Q: The target is the DUF1902 domain-containing protein from Candidatus Kaiserbacteria: MNTFEKGTVKILLYKDTESGVWYGSALEFNLTVDGDDREVVFLELSRAIKDYIVSAREIGSAALLNQEADPDLLALWYAHSENRALATPSPYTPYLAGTESIAHG
The binder is a nanobody, and its starting sequence is: QVQLVESGGGLVQPGGRLRLSCAASGFTIRPFSFQWYRQSPGTERELVAAIFRYGRNTDYGDSVKGRFTISRDNAKTTVYLEMNSLKPEDTATYYCSAIVDGKKYWGRGTQVTVSS

Computed backbone of the complex, before any changes:
């Protein structure tokens, strides 16, 4: 369980296979950014995570850091991390499934 | 200069409705999140609602869930609070705030009074 000072959030960088639009998501925050450039989307996600944590801290709600993730994105995250196929095809192509630390500084 | 200006407050009868606005200006980058807080004399400020730049994430205080709706017009950097089914307990000064690059900014507040 994440606190304002400690924890991790799953991150997923992925592309809509049909449109070619890039997405970056922080799963337990239900936070998603999009754009046309993979590297820009990744940088925007990193900045958004920082500001999201600050916002949750200022609001005083740790629940914002411990949300139930979108199950389709979570399944994609695990499938990519474990190099295995999904039971049903996804409209998204994953590129990165990792974690970010919630730490001061 | 960074500025948040609230408007739309006033006197309304119980069961009435109001729409508050918060106009944001002077930011070099767009605010990540906005909040509405409220405070009555002798009490601490309490969260009413929050909205994040990426649209889908909103949060509400328990006492206003289902009655109030926060929304955002990204083109104008304006935040709204739709207040329905107003009760005397909603009487307070309502403050807009914003998070930008890890810093919090406050507006001056607008008064909402719910009374017969």
């Amino acid at each position: 369980m994440n606190t304002f000072e400690k924890g991790t959030v799953k991150i997923l960088l992925y592309k809509d296979t049909e449109s070619g639009v890039w997405y970056g998501s922080a799963l337990e925050f239900n936070l998603t950014v999009d754009g046309d450039d993979r590297e820009v989307v990744f940088l925007e996600l990193s900045r958004a995570i920082k500001d999201y944590i600050v916002s949750a801290r200022e609001i005083g709600s740790a629940a914002l850091l411990n949300q139930e993730a979108d199950p389709d994105l979570l399944a994609l995250w695990y499938a990519h991390s474990e190099n295995r196929a999904l039971a049903t095809p996804s409209p998204y192509t994953p590129y990165l499934a990792g974690t970010e630390s919630i730490a001061h500084g | 200069q960074v500025q948040l200006v609230e408007s739309g407050g006033g006197l309304v009868q119980p069961g009435g409705r109001l729409r508050l606005s918060c106009a944001a200006s002077g930011f070099t980058i767009r605010p990540f999140s906005f909040q509405w807080y409220r405070q009555s004399p002798g009490t601490e400020r309490e969260l009413v609602a929050a909205i994040f730049r990426y649209g889908r994430n909103t949060d509400y205080g328990d006492s206003v869930k289902g009655r109030f709706t926060i929304s955002r017009d990204n083109a104008k950097t304006t935040v709204y609070l739709e207040m329905n089914s107003l009760k005397p307990e909603d009487t307070a000064t309502y403050y807009c705030s914003a998070i930008v690059d890890g810093k919090k900014y406050w507006g001056r507040g607008t008064q909402v009074t719910v009374s017969s």
Where on the target does it sit, and what are the effects based on?

A: The site combines helix residues (F29, E44, R47, A48, D51, Y52, S55, A56, E58, I59, L64), a strand (N30 to D34) and two loop residues, S61 and Q67. So it offers oily patches beside acidic and basic groups. Numbers run sequentially along each chain, so they aren't a standard antibody scheme. Poses are modelled, and each effect rests on an interface score computed from a structure prediction model; nothing here is measured.

Q: The starting design is the current lead, but it has no dependable modelled pose, so its contacts are unknown. The first mutant carries F52->R in CDR2 and D101->L in CDR3. Hypothetically, would this pair make the binder worse at binding the target or better?

A: Worse, by prediction. The mutant has no dependable pose either, so contacts can't explain the drop or separate the two mutations. The starting design stays the lead.

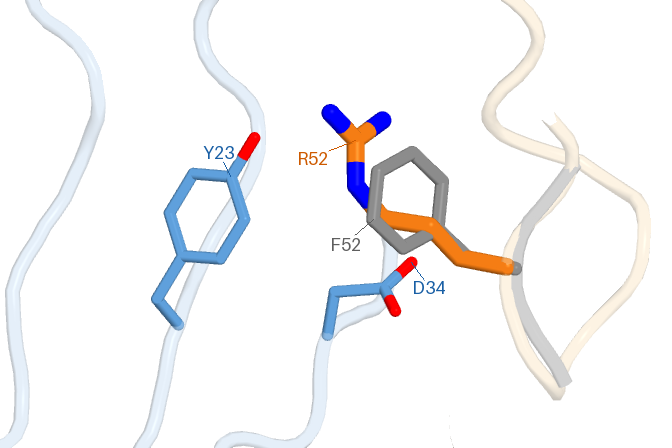
Close-up of F52->R, with the old binder laid onto the new pose: old side chain gray, new one orange, target residues Y23 and D34 blue. Each close-up shows one of several predicted models, with close polar atoms joined by dashes; the text goes by what most predictions agree on, which may be fewer bonds.

Q: Next is P31->L alone, in CDR1, swapping a rigid proline for a flexible, oily leucine. The old contacts are again unknown. Any binding benefit?

A: None predicted. It's a liability. No reliable pose emerges, so the cause stays open, and P31 is kept.

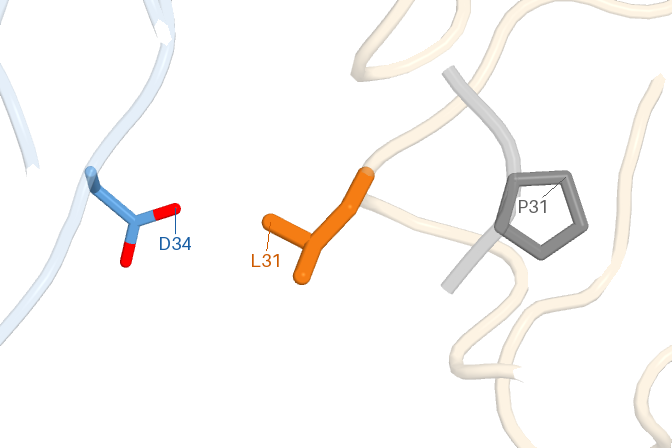
Close-up of P31->L, with the old binder laid onto the new pose and target residue D34 drawn.

Q: Now R53->A in CDR2 together with V100->R in CDR3, with the old contacts still unknown. Is binding lost?

A: No, the model expects it to be gained. A pose now appears: R100 forms a salt bridge with the target's E44, though it sits near the like-charged R47, while A53 only grazes L31. An arginine plausibly suits acidic E44, but the share owed to R53->A is unknown. Both mutations carry forward.

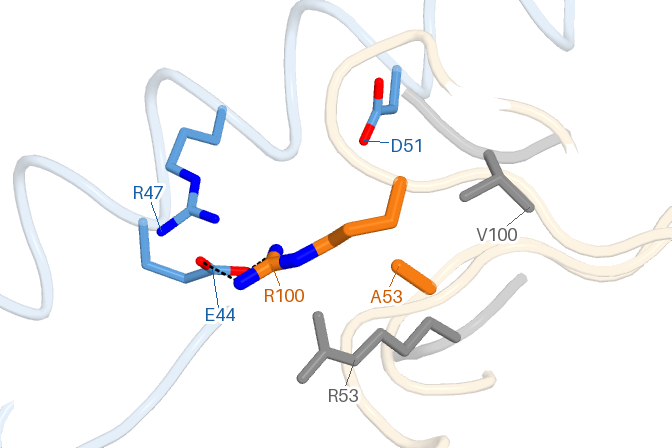
Close-up of V100->R and R53->A, with target residues E44, R47 and D51.

Q: In this new lead, D101 has a salt bridge with the target's R47 and a backbone H-bond to D51, whose like charge is close by. Suppose D101->L were present. Would this binder become a poorer binder of the target?

A: Yes, a poorer one, by prediction. The trusted pose disappears. Leucine has no charge to pair with R47, which probably contributes. D101 stays.

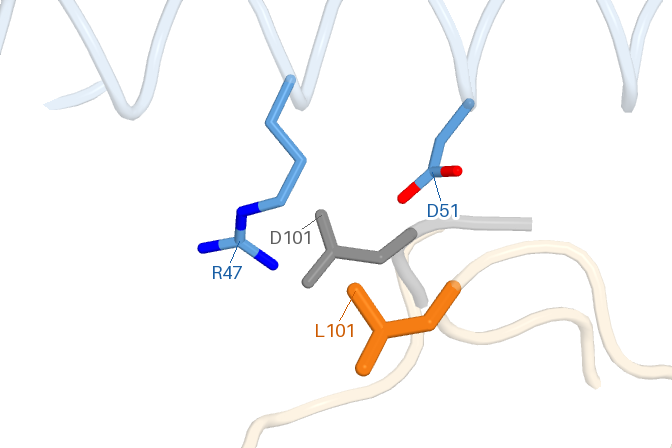
Close-up of D101->L, with target residues R47 and D51.

Q: The next mutant joins S33->I in CDR1 with G55->S in CDR2. S33 makes only slight contact with the target's S55, and G55 has no steady contact. Could the pair give the binder a tighter hold on the target?

A: No, a looser hold is predicted. The pose is no longer dependable, and the lost contacts are too slight to explain why. Neither mutation can be blamed alone, and neither is kept.

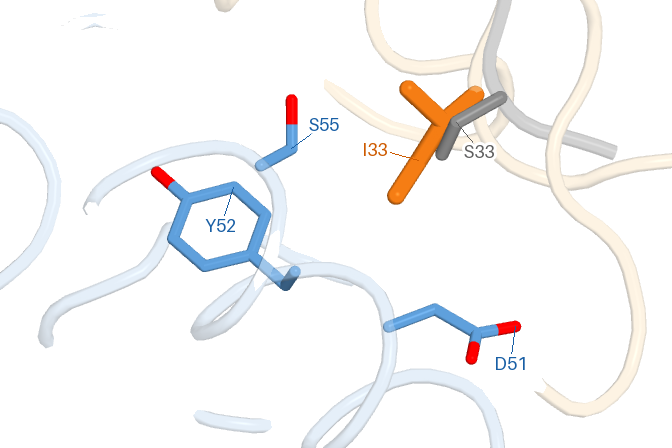
Close-up of S33->I, with target residues D51, Y52 and S55.

Q: D101 comes up again, this time as D101->S, with the same R47 salt bridge and D51 backbone H-bond at stake. Does it hurt or help binding to the target?

A: It hurts, and the predicted loss is large. No firm pose remains. Serine is polar but uncharged, so like leucine it can't replace the salt bridge. The contacts don't say why it fares worse than leucine. The lead is unchanged.

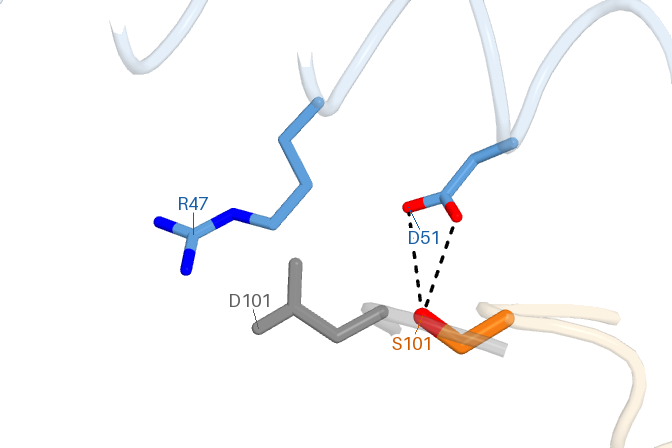
Close-up of D101->S, with target residues R47 and D51.

Q: P31->L returns, now paired with G55->S. P31 lightly touches the target's E44, and G55 still has no steady contact. Would this mutant be worse at binding the target or better?

A: Better, by prediction. The binder's L31 still only brushes E44, but S55 now packs against the target's L31. Elsewhere, Y54 gains a backbone-to-backbone H-bond with T32, N57 an H-bond to Y52, and D101 packing on R47. Serine offers a side chain where glycine has none, a likely but unisolated help. Both mutations join the lead.

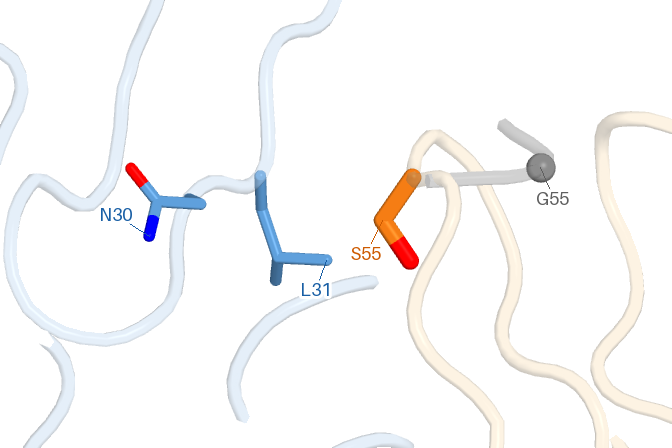
Close-up of G55->S, with target residues N30 and L31.

Q: Two CDR2 residues change next: Y54->L and N57->Y. Y54 H-bonds E44, shares the backbone bond with T32, and packs on V33, E44 and A48. N57's side chain H-bonds the backbone of F29 as well as Y52 and Q67, and packs on Y52. Any binding benefit?

A: None. It's predicted to be a severe liability, and the pose is lost. Leucine has neither tyrosine's ring nor its hydroxyl, a plausible cause, but N57->Y may share the blame. The lead stands.

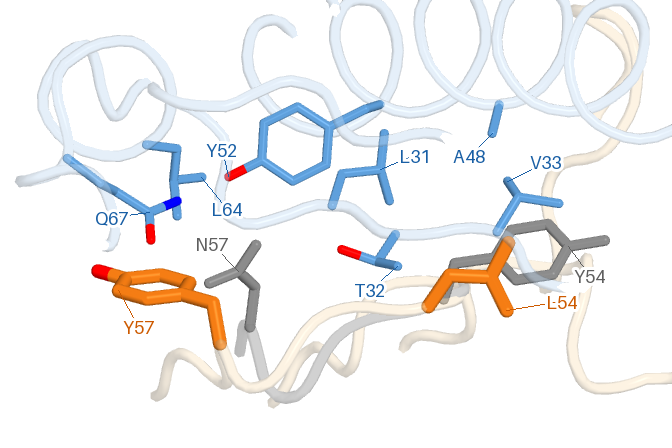
Close-up of Y54->L and N57->Y, with target residues L31, T32, V33, A48, Y52, L64 and Q67.

Q: A milder-looking change at Y54 is Y54->F, here with S55->T. Y54 has the contacts just described, and S55 packs on the target's L31. Is binding lost?

A: Yes, binding is predicted to decline, plainly but not drastically. The pose survives: F54 keeps the T32 backbone bond and packs on L31, V33 and A48, but its H-bond to E44 is gone. T55 H-bonds the backbone of N30 instead of packing on L31. I99 gains packing on V54, while N57 loses its packing on Y52 and D101 its packing on R47. The missing hydroxyl is a likely cost, though S55->T is mixed in. Neither is kept.

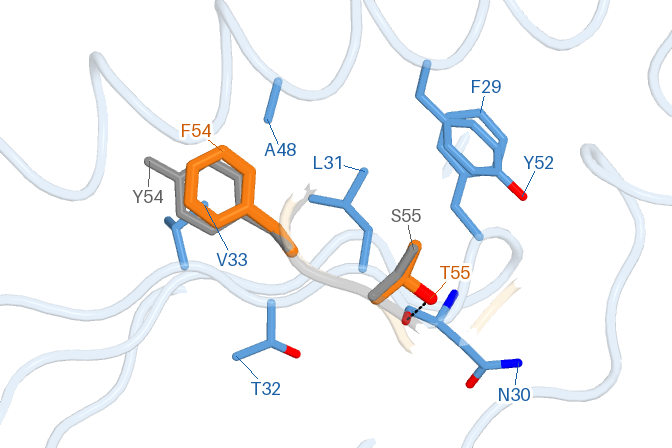
Close-up of Y54->F and S55->T, with target residues F29, N30, L31, T32, V33, A48 and Y52.

Q: Suppose Y54->D and S55->H were present, replacing the same E44, T32, V33 and A48 contacts of Y54 and the L31 packing of S55. Would this be a poorer binder?

A: Yes, a far poorer one in the prediction, with no trustworthy pose. An aspartate near acidic E44 would probably be repelled, though S55->H isn't tested apart. The lead holds.

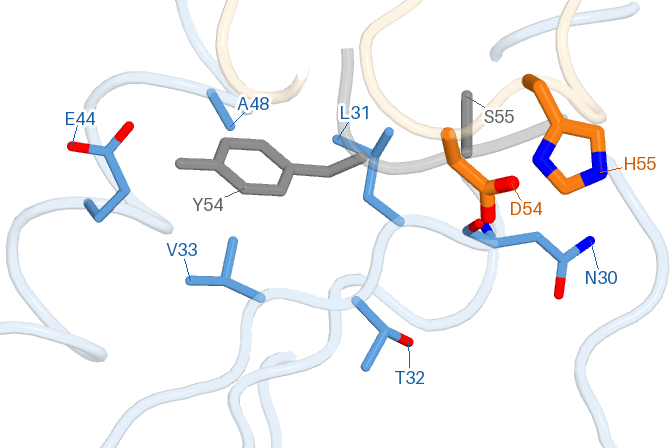
Close-up of Y54->D and S55->H, with the mutant laid onto the earlier design's pose and target residues N30, L31, T32, V33, E44 and A48.

Q: Y54->W keeps an aromatic ring, and comes with S55->I. The contacts at stake are the same. Could this pair tighten the hold on the target?

A: No, a much looser hold is predicted, and the pose goes too. Tryptophan is bulkier than tyrosine and lacks its hydroxyl, so it may fit poorly, but S55->I also adds bulk. Both are dropped.

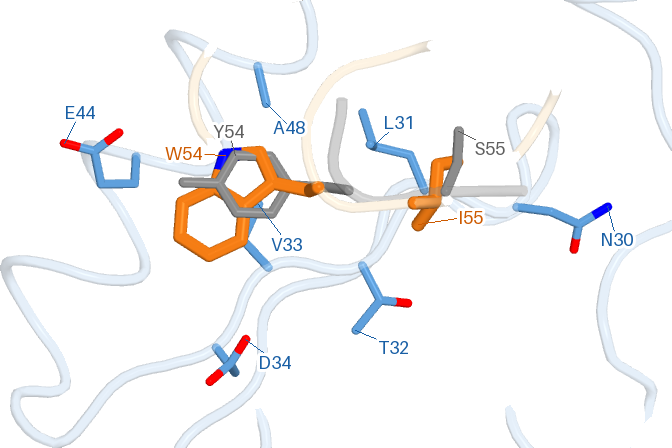
Close-up of Y54->W and S55->I, with target residues N30, L31, T32, V33, D34, E44 and A48.

Q: Y54->L now stands alone, with Y54's contacts as before. Does it hurt or help?

A: It hurts, with a large predicted loss and no reliable pose. This isolates the position: giving up the ring and hydroxyl together is apparently enough to undo the interface, even with N57 intact. Y54 stays.

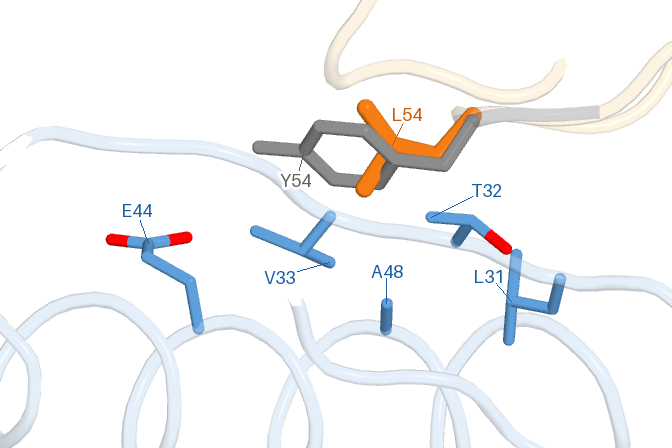
Close-up of Y54->L, with target residues L31, T32, V33, E44 and A48.

Q: S33->I is also back, this time alone on the current lead, where S33 barely reaches the target's S55. Would it make binding worse or better?

A: Better, and by a large predicted margin. I33 packs on D51 and S55; Q35 gains an H-bond to E58 as Y37 loses its own. The larger, oilier side chain probably covers more of the target. The earlier losing mutant with S33->I and G55->S differs from this one only in keeping P31, so the gain seems to depend on leucine at 31. S33->I joins the lead.

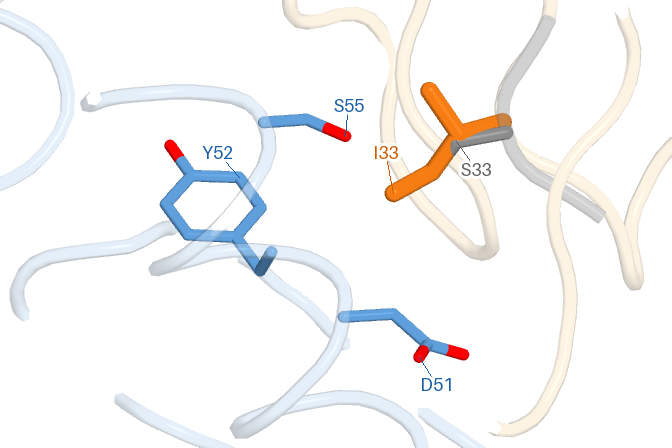
Close-up of S33->I, with target residues D51, Y52 and S55.

Q: Next, S55->G with N57->I. S55 now lightly touches the target's N30 and L31. N57 keeps its H-bonds to the F29 backbone, Y52 and Q67, and packs on Y52 and L64. Any binding benefit?

A: None. It's a heavy predicted liability, and the pose is lost. Isoleucine's side chain can't form N57's H-bonds, the likelier cause, though S55->G isn't ruled out. The lead is unchanged.

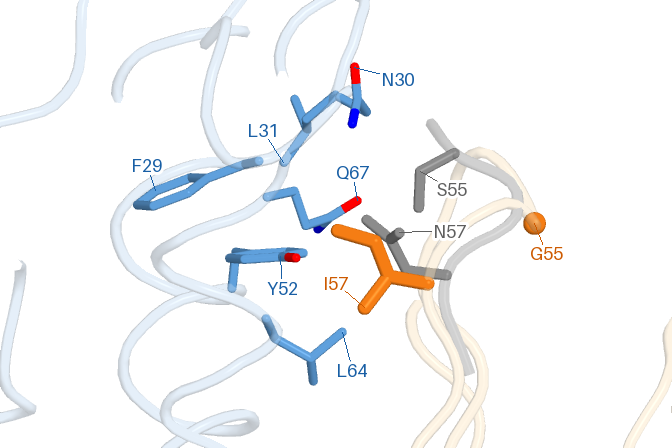
Close-up of N57->I and S55->G, with the mutant laid onto the earlier design's pose and target residues F29, N30, L31, Y52, L64 and Q67.

Q: This mutant pairs I33->T with Y54->R. I33 packs on D51 and S55; Y54 packs on L31, T32, V33, E44 and A48 and keeps its H-bonds to E44 and T32. Is binding lost?

A: Yes, binding is predicted to decline sharply, with no dependable pose. Arginine could in principle attract E44, but it has no aromatic ring, which may matter more. I33->T is confounded with it. Neither is kept.

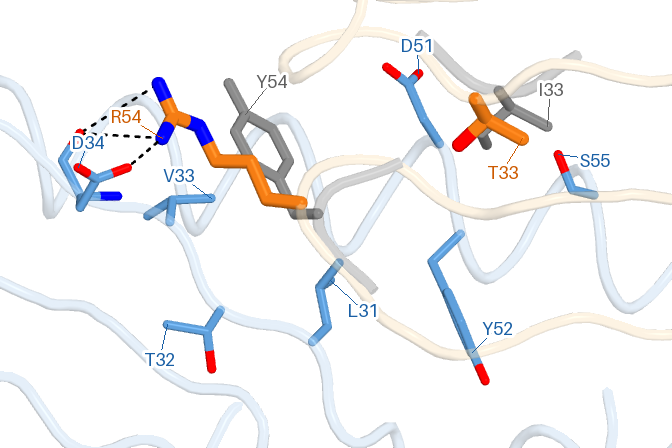
Close-up of Y54->R and I33->T, with target residues L31, T32, V33, D34, D51, Y52 and S55.

Q: Suppose Y54->R came instead with G102->S in CDR3, where G102 makes a backbone H-bond to D51. Would the binder be poorer?

A: Yes, far poorer by prediction, again without a firm pose. The absent ring remains the simplest explanation, while the effect of G102->S can't be separated. The lead stays as it was.

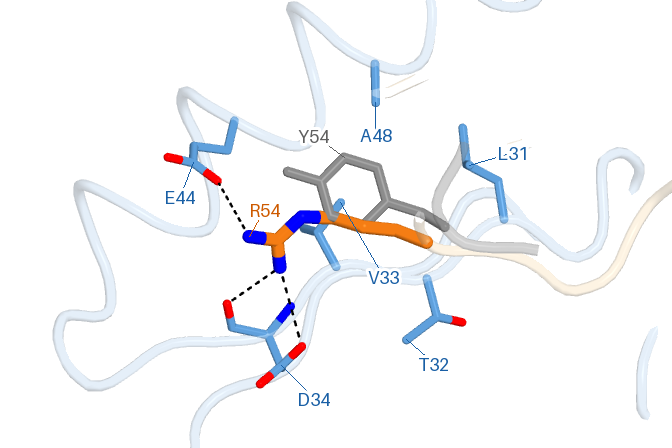
Close-up of Y54->R, with target residues L31, T32, V33, D34, E44 and A48.

Q: Which design finishes as the best?

A: The mutant that added S33->I. It carries P31->L, S33->I, R53->A, G55->S and V100->R, and is predicted to bind far better than the starting design, with a confident modelled interface.
Its sequence is: QVQLVESGGGLVQPGGRLRLSCAASGFTIRLFIFQWYRQSPGTERELVAAIFAYSRNTDYGDSVKGRFTISRDNAKTTVYLEMNSLKPEDTATYYCSAIRDGKKYWGRGTQVTVSS

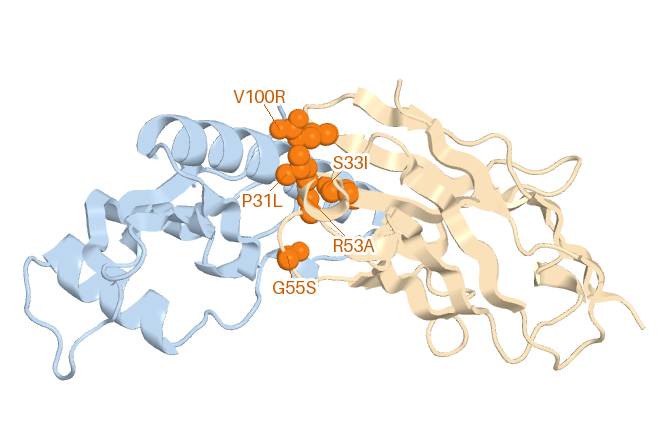
The whole final complex, target pale blue and binder pale orange, with the side chains that differ from the start as orange spheres.

Q: So what does this target want from a binder?

A: The predictions favor tyrosine at 54, resting on the strand and helix near E44. Leucine alone fails badly there; phenylalanine, tryptophan, aspartate and arginine also lose, though each was tried with a second mutation.

At 101 they favor an acid facing R47, since leucine and serine each lose alone. At 100, arginine suits E44, though it arrived with R53->A. At 33, an oily isoleucine over D51 and S55 is favored, apparently with leucine at 31.

At 57, keep a polar asparagine for F29, Y52 and Q67; tyrosine and isoleucine both lost, but only in company. Small serine at 55 is the best seen, with the same doubt.

The final pose also shows F52 packing on Y52, S55, A56 and L64, and salt bridges from R30 to D34 and K104 to E58. Those charged pairs were never tested by mutation. Above all, avoid stripping the ring from 54 or the charge from 101, and judge mutations in combination, because P31->L and S33->I each changed fortunes with their background.